# Fitting a minibinder to a hydrophobic patch on a peroxiredoxin

A greasy protein surface offers plenty to bury but few polar groups to hold a partner in register, so recognition depends heavily on shape. That was the problem posed by this site on a peroxiredoxin family protein from Sulfuricurvum sp., where aromatic and aliphatic side chains lay beside more polar loops.

The target sequence: MSRLEEWKSAPWFKMRSFQGDDINLDAYRGRYVLLSFYRYASCPFCNLRVHESIQKNDYFRSLGLEMIAVFQSPDDKLAEYVGKQPLNYPIIGDPDLQLYRLYRVETSWIGLLKAFLFRPHKILTSVFLRGFFPGSIENEIQRLPADFLINPQGKIEIAYYGKDIGDHIAYETIENVLRNDIIES

The starting binder, 67 residues long: DLPDFSKMSPAEVFAKGRELVESGGIDSPEMVAEFFRYYYEPLYKDDPNSPLAKFVKQLIEAIERQL

A model of the two together, with the target as the first chain:
């Protein structure tokens, strides 16, 4: 199946977050949503990105954006690893890969290798500076991340399919869309 | 064909790995496991209990379980 197309309706879903909240995509109409697909709960790349997102969440919410994260790991593994961070937005455990199939999120063995060749600074920052040590692996180790910026009308404005296991959409790209929308409104 | 990393120095393994990624070479779990085994595992042989050494070992084992 092919990647999701920009400017089409984001596939609808309703899931329960790790934190116990019901997450219904339709309830987000009127705001931007950044739906981010991660790998497994202990992944150092993923934990570094979540750490960064936590720090930026208040700012992006002030611009009209809500964040949602999806992981391949069940809730008990989320609790053991990424769930220890001071989370301020919902994280969905999707061990059955239901949302991954719905959003056509990809895998690549080369994408795994590429991150170690071209992103060693992220490994060092995550492990040695932030202490995000690797642990158990749930589901596909070769899972690539993906990010979907969904606009207030429920359309995919950006579909970003990561090219390696550490490749998420740049925050500046999201910020530019949100700021341009404010200026033109 | 998979490269024979066992006959390469660590510098040669690194250069070959970059070449494979840039060329869009074989998307093979075996090749990735062999790259980690011959490049990253030797880098930490003097400190095998370091977090990075453990990470590399876990990656190799996880890849091999999927073979």
């Amino acid at each position: 199946m092919s990647r999701l197309e920009e400017w089409k309706s984001a596939p609808w879903f309703k899931m329960r977050s790790f934190q116990g909240d019901d997450i219904n995509l339709d309830a987000y109409r009127g705001r931007y949503v950044l739906l981010s697909f991660y790998r497994y709960a202990s992944c150092p790349f993923c934990n570094l990105r979540v750490h960064e997102s936590i720090q930026k969440n208040d700012y992006f919410r002030s611009l009209g954006l809500e964040m949602i994260a999806v992981f391949q790991s069940p809730d008990d593994k989320l609790a053991e690893y990424v769930g220890k961070q001071p989370l301020n937005y919902p994280i969905i455990g999707d061990p059955d890969l239901q949302l991954y199939r719905l959003y056509r999120v990809e895998t690549s063995w080369i994408g795994l290798l590429k991150a170690f060749l071209f992103r060693p600074h992220k490994i060092l920052t995550s492990v040695f500076l932030r202490g995000f040590f690797p642990g158990s692996i749930e589901n596909e180790i070769q899972r690539l991340p993906a990010d979907f910026l969904i606009n207030p009308q429920g359309k995919i404005e950006i579909a970003y399919y990561g090219k390696d296991i550490g490749d998420h959409i740049a925050y500046e790209t999201i910020e530019n869309v949100l700021r341009n929308d404010i200026i033109e409104s | 064909d998979l490269p024979d990393f066992s006959k390469m120095s660590p510098a040669e393994v690194f250069a070959k790995g970059r070449e494979l990624v840039e060329s869009g070479g074989i998307d093979s779990p075996e090749m990735v496991a062999e790259f980690f085994r011959y490049y990253y595992e030797p880098l930490y042989k003097d400190d095998p209990n370091s977090p990075l050494a453990k990470f590399v070992k876990q990656l190799i084992e996880a890849i091999e379980r999927q073979l």

All structures and outcomes here were computed, and none was measured in an assay. In the starting model, binder helices 1 and 2 covered the target from Trp109 to Phe118, while helix 3 reached target Phe133, Pro134 and Ile141. Each step was compared with the parent, the best design up to that point, and every substitution was made in the binder.

1. S28T+Y40E+L59R left predicted binding essentially unchanged, and the parent was kept. Binder Glu40 lost the tyrosine's packing and backbone hydrogen bond with target Phe116, while Arg59 traded hydrophobic contacts for a position near the like-charged target Arg39. New contacts from helix 1 to target Phe116, Leu117 and Phe118 may have compensated.

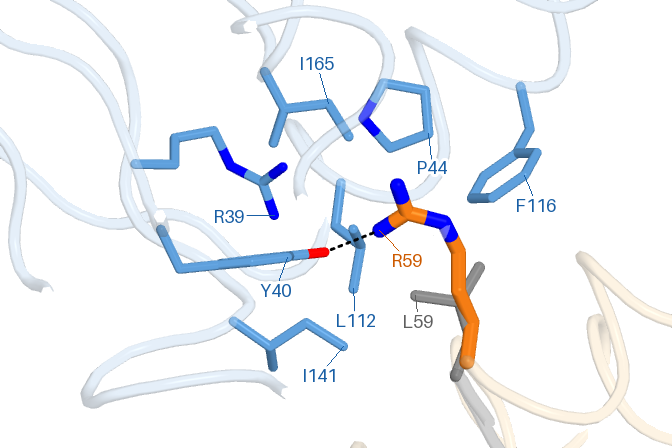
L59R is shown near target Arg39, Phe116 and Ile141, with the old side chain gray, the new one orange and target residues blue. The close-ups each come from a single predicted structure, whose polar contacts are dashed; the text follows the consensus of the predictions, so the two can differ.

2. R18L+P29E was predicted to destabilize the complex severely. In the parent, binder Arg18 lay against target Leu117 and Phe118, and Pro29 against target Trp109. The variant could not be placed reliably, so the cause remained uncertain.

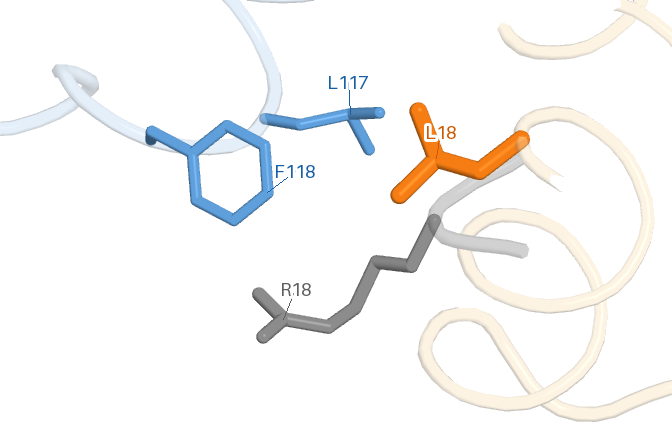
R18L is laid onto the parent's pose beside target Leu117 and Phe118.

3. F36V+P51I+F55L was expected to reduce affinity. Both binder phenylalanines had touched target Phe116, and Pro51 had met target Val127 and Phe133. Removing two rings plausibly left the interface underfilled, although no dependable structure emerged to confirm this.

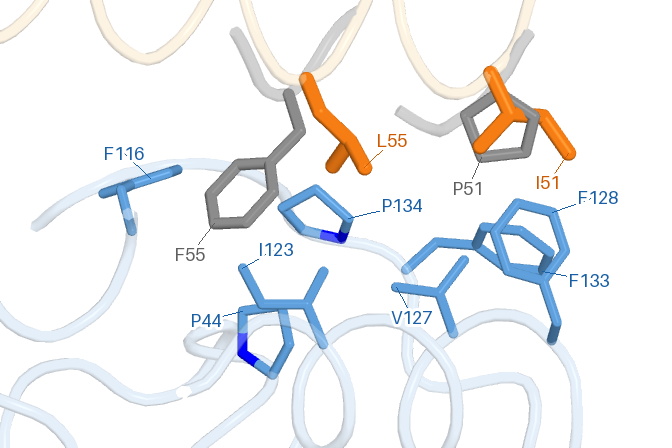
F55L and P51I appear with target Phe116, Val127, Phe133 and Pro134.

4. With F14W+P29V+A62L, the modelled interface deteriorated. The original residues had rested on target Leu117, Trp109 and Ile141, respectively. Added bulk may have disturbed the fit, but the variant's position was too uncertain to tell.

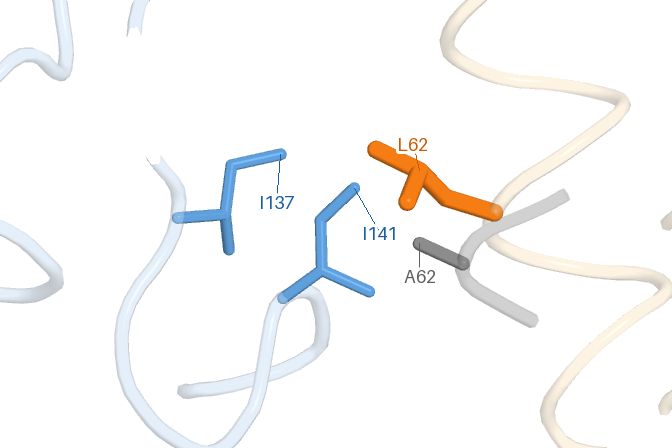
A62L is shown beside target Ile137 and Ile141.

5. F14H+F55Y was predicted to improve binding and became the parent. Binder Tyr55 kept the old ring's contacts with target Pro44, Phe116 and Pro134, though not Ile123, while His14 only grazed target Leu117, where phenylalanine had packed. Both substitutions added polarity while retaining a ring, but the contacts did not explain the gain.

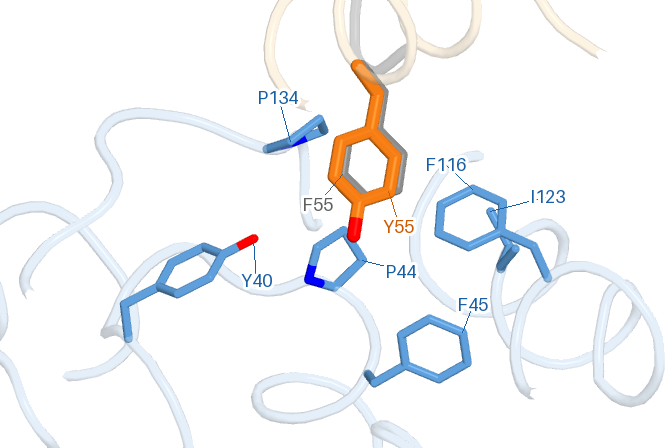
F55Y appears among target Pro44, Phe116, Ile123 and Pro134.

6. P29D+L52N was predicted to impair binding. Binder Asp29 still met target Trp109, but Asn52 hardly reached target Phe128, which leucine had covered. A polar amide was probably a poor partner for that ring, although the new charge beside the tryptophan could also have contributed.

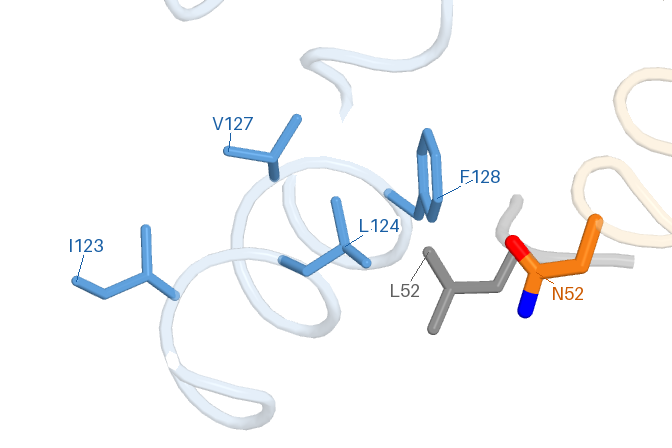
L52N is shown with target Ile123, Leu124, Val127 and Phe128.

7. The modelled interface deteriorated sharply with D27L+L59Y. Binder Leu27 touched target Ile110 and Leu113 but gave up aspartate's hydrogen bonds to the backbone of target Trp109 and Ile110. Binder Tyr59 retained leucine's partners and added hydrogen bonds to target Arg39 and Tyr40. Since the aspartate's bonds had also vanished in step 1 at no net cost, their loss alone seemed an incomplete explanation, and the rigid ring may have fitted poorly.

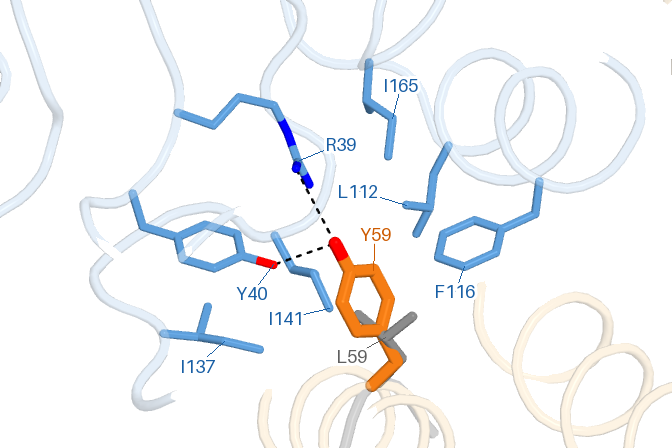
L59Y appears with target Arg39, Tyr40, Leu112, Phe116 and Ile141.

8. G17M+A33L+F36Y was expected to reduce affinity greatly. Binder Met17 gained packing against target Leu117, Leu33 stayed off the interface, and Tyr36 kept target Phe116 while hydrogen bonding to the backbone of target Leu112. Elsewhere, binder Val21 lost target Phe118 and binder Asp27 lost target Trp109, suggesting that the larger side chains had shifted the fit.

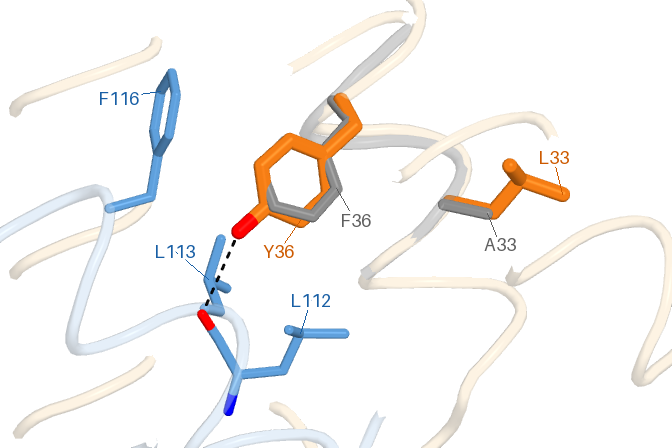
F36Y and A33L are shown with target Leu112, Leu113 and Phe116.

9. E22M+M31G+F36Y was predicted to destabilize the complex. Binder position 22 made no lasting contact in either form, Gly31 lost methionine's contact with target Leu113, and Tyr36 again bonded to the backbone of target Leu112. Glycine may have loosened helix 2, or the hydrogen bond may not have repaid the cost of burying a hydroxyl.

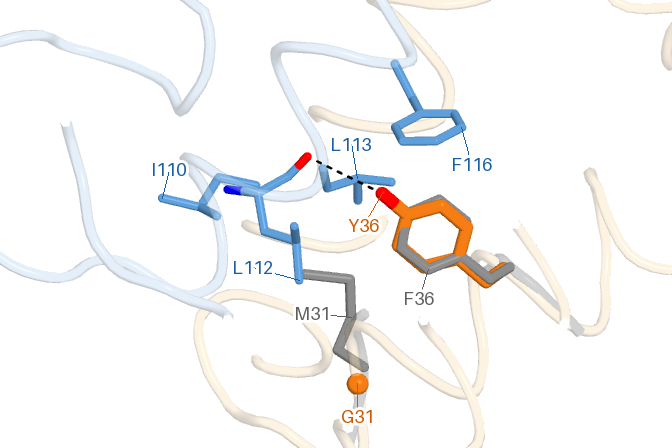
F36Y and M31G appear with target Ile110, Leu112, Leu113 and Phe116.

10. M31L+V32Y+Q58T was predicted to impair binding badly. Binder position 31 lost target Leu113, and position 32 lost target Leu112. Binder Gln58 had hydrogen bonded to the backbone of target Gly135 and leaned on Ile137 in the same loop, whereas threonine, presumably too short, only brushed them.

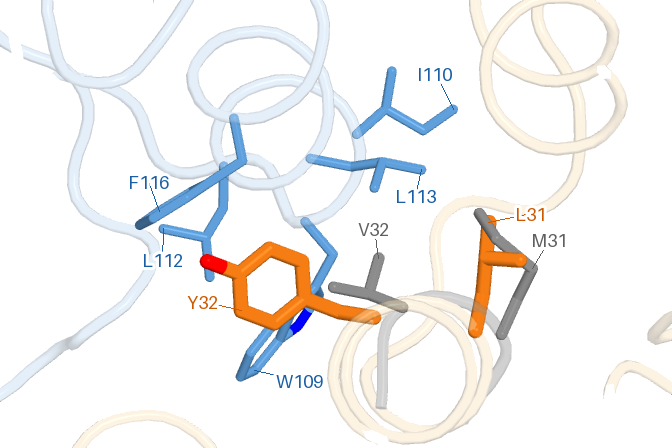
V32Y and M31L are shown with target Trp109, Leu112 and Leu113.

11. With G25K+L52M+L59I, the modelled interface improved, and all three substitutions were carried forward. Binder Met52 kept target Phe128 and added Ile123, perhaps because its flexible chain reached farther than leucine. Binder Ile59 preserved contact with target Phe116 and Ile141, and position 25 remained clear of the target. No single substitution could be given the credit.

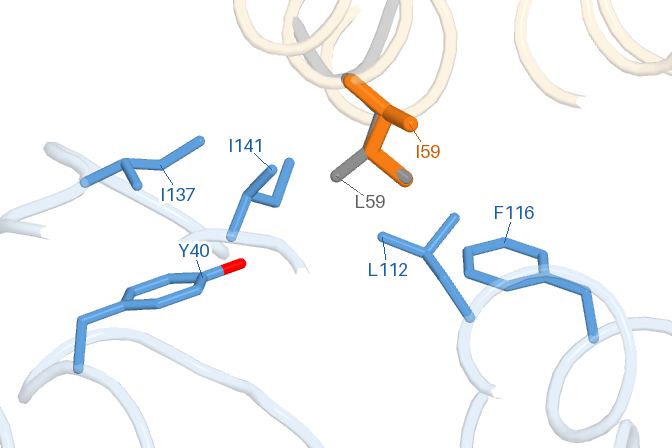
L59I appears among target Leu112, Phe116, Ile137 and Ile141.

12. R18T+P51F+M52L was expected to reduce affinity steeply. Binder Thr18 still touched target Phe118, and Phe51 spread beyond target Phe133 to Ile123, Val127, Phe128 and Pro134. However, binder Leu52 disengaged, and binder Tyr40 lost its hold on target Phe116. The large ring may have won its contacts by displacing its neighbours.

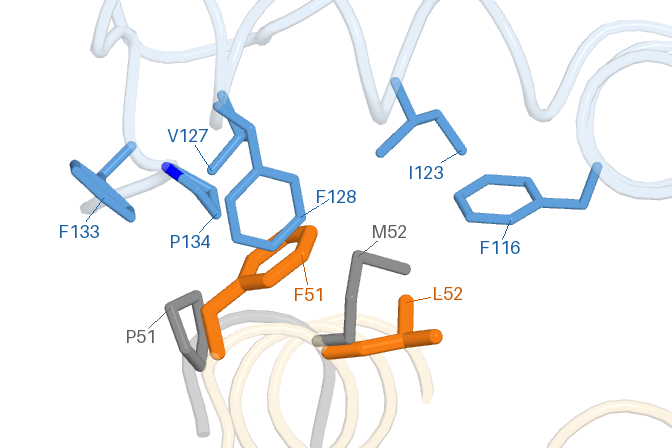
P51F and M52L are shown with target Ile123, Val127, Phe128 and Phe133.

13. R18A+I63H was predicted to stabilize the complex and became the parent. Binder Ala18 retained the contact with target Phe118, so a long side chain appeared unnecessary there. Binder His63 lay against target Trp109 as isoleucine had, while nearby Gln66 gained a hydrogen bond to that tryptophan. A polar ring may have suited this setting, though its effect was not isolated.

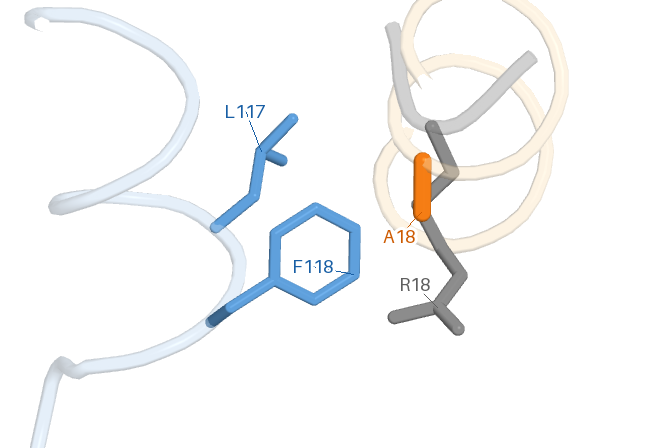
R18A appears beside target Leu117 and Phe118.

14. G17F+M52I made the modelled interface deteriorate markedly. Binder Phe17 pressed on target Leu113 and Leu117, where glycine had offered almost nothing, and position 52 moved from target Ile123 to Val127 and Phe128. Binder Glu22, Ile26 and Val32 each lost a contact. As in step 8, bulk at position 17 may have wedged the surfaces apart.

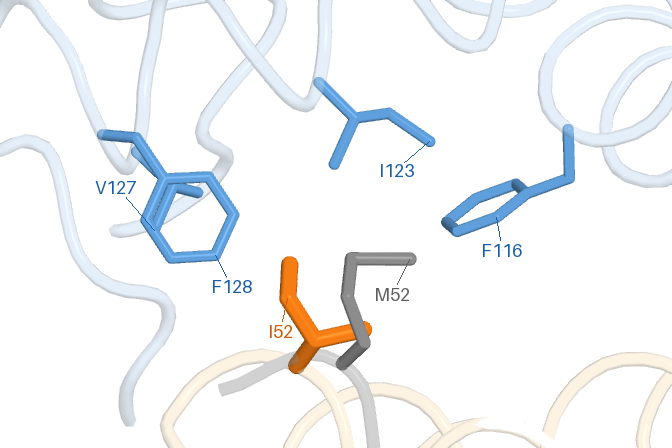
M52I is shown with target Phe116, Ile123, Val127 and Phe128.

15. V21F+H63I was predicted to impair binding severely. Binder Phe21 kept target Lys114 but exchanged target Leu113 and Leu117 for Ile110 and Phe118, while binder Val32 lost target Ile110 and Leu113. Binder Ile63 still met target Trp109. Crowding by the new ring was a plausible cause, although removing histidine may also have mattered.

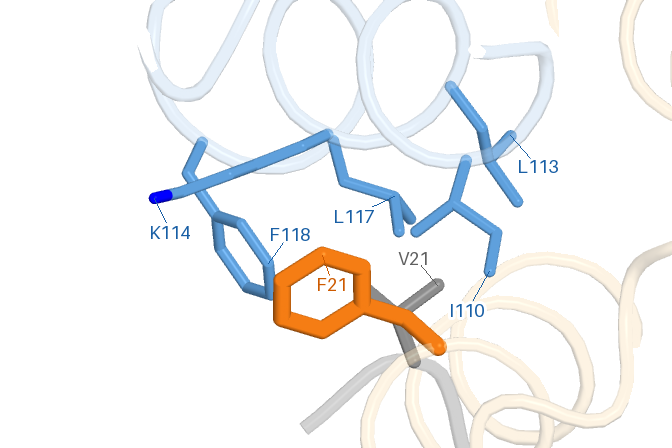
V21F appears among target Ile110, Leu113, Lys114, Leu117 and Phe118.

The best design came from step 13 and carried F14H+R18A+G25K+L52M+F55Y+L59I+I63H. Its interface was modelled with confidence, and it was predicted to bind far better than the start.

Its sequence: DLPDFSKMSPAEVHAKGAELVESGKIDSPEMVAEFFRYYYEPLYKDDPNSPMAKYVKQIIEAHERQL

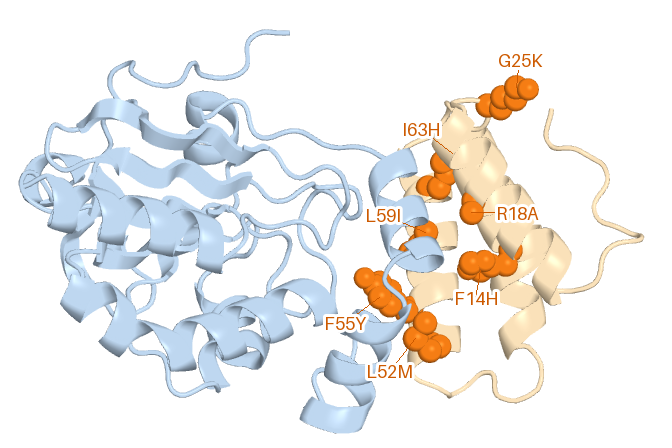
The whole final complex is shown with the target pale blue, the binder pale orange and side chains that differ from the start as orange spheres.

The predictions favored a closely fitted hydrophobic centre, with binder Val21, Val32, Phe35, Phe36 and Ile59 covering the target helix around Leu113, Phe116 and Leu117. Beside it, they favored flexible Met52 against target Ile123, compact Pro51 against target Val127 and Phe133, and aromatic Tyr55 against target Pro44 and Pro134. Binder Pro29 and His63 flanked target Trp109, and small Ala18 sufficed at target Phe118. Hydrogen bonds completed the fit, from binder His14, Tyr40 and Gln58 to the target backbone, and from Gln66 to target Trp109, Glu140 and Gln142.

The predictions disfavored designs with bulky replacements at binder positions 17, 21, 32 or 51, acidic residues at 29, or valine or tyrosine at 36. Because substitutions always came in groups, these preferences remained inferences. Overall, the models favored preserving the existing packing over adding contacts or hydrogen bonds at its expense.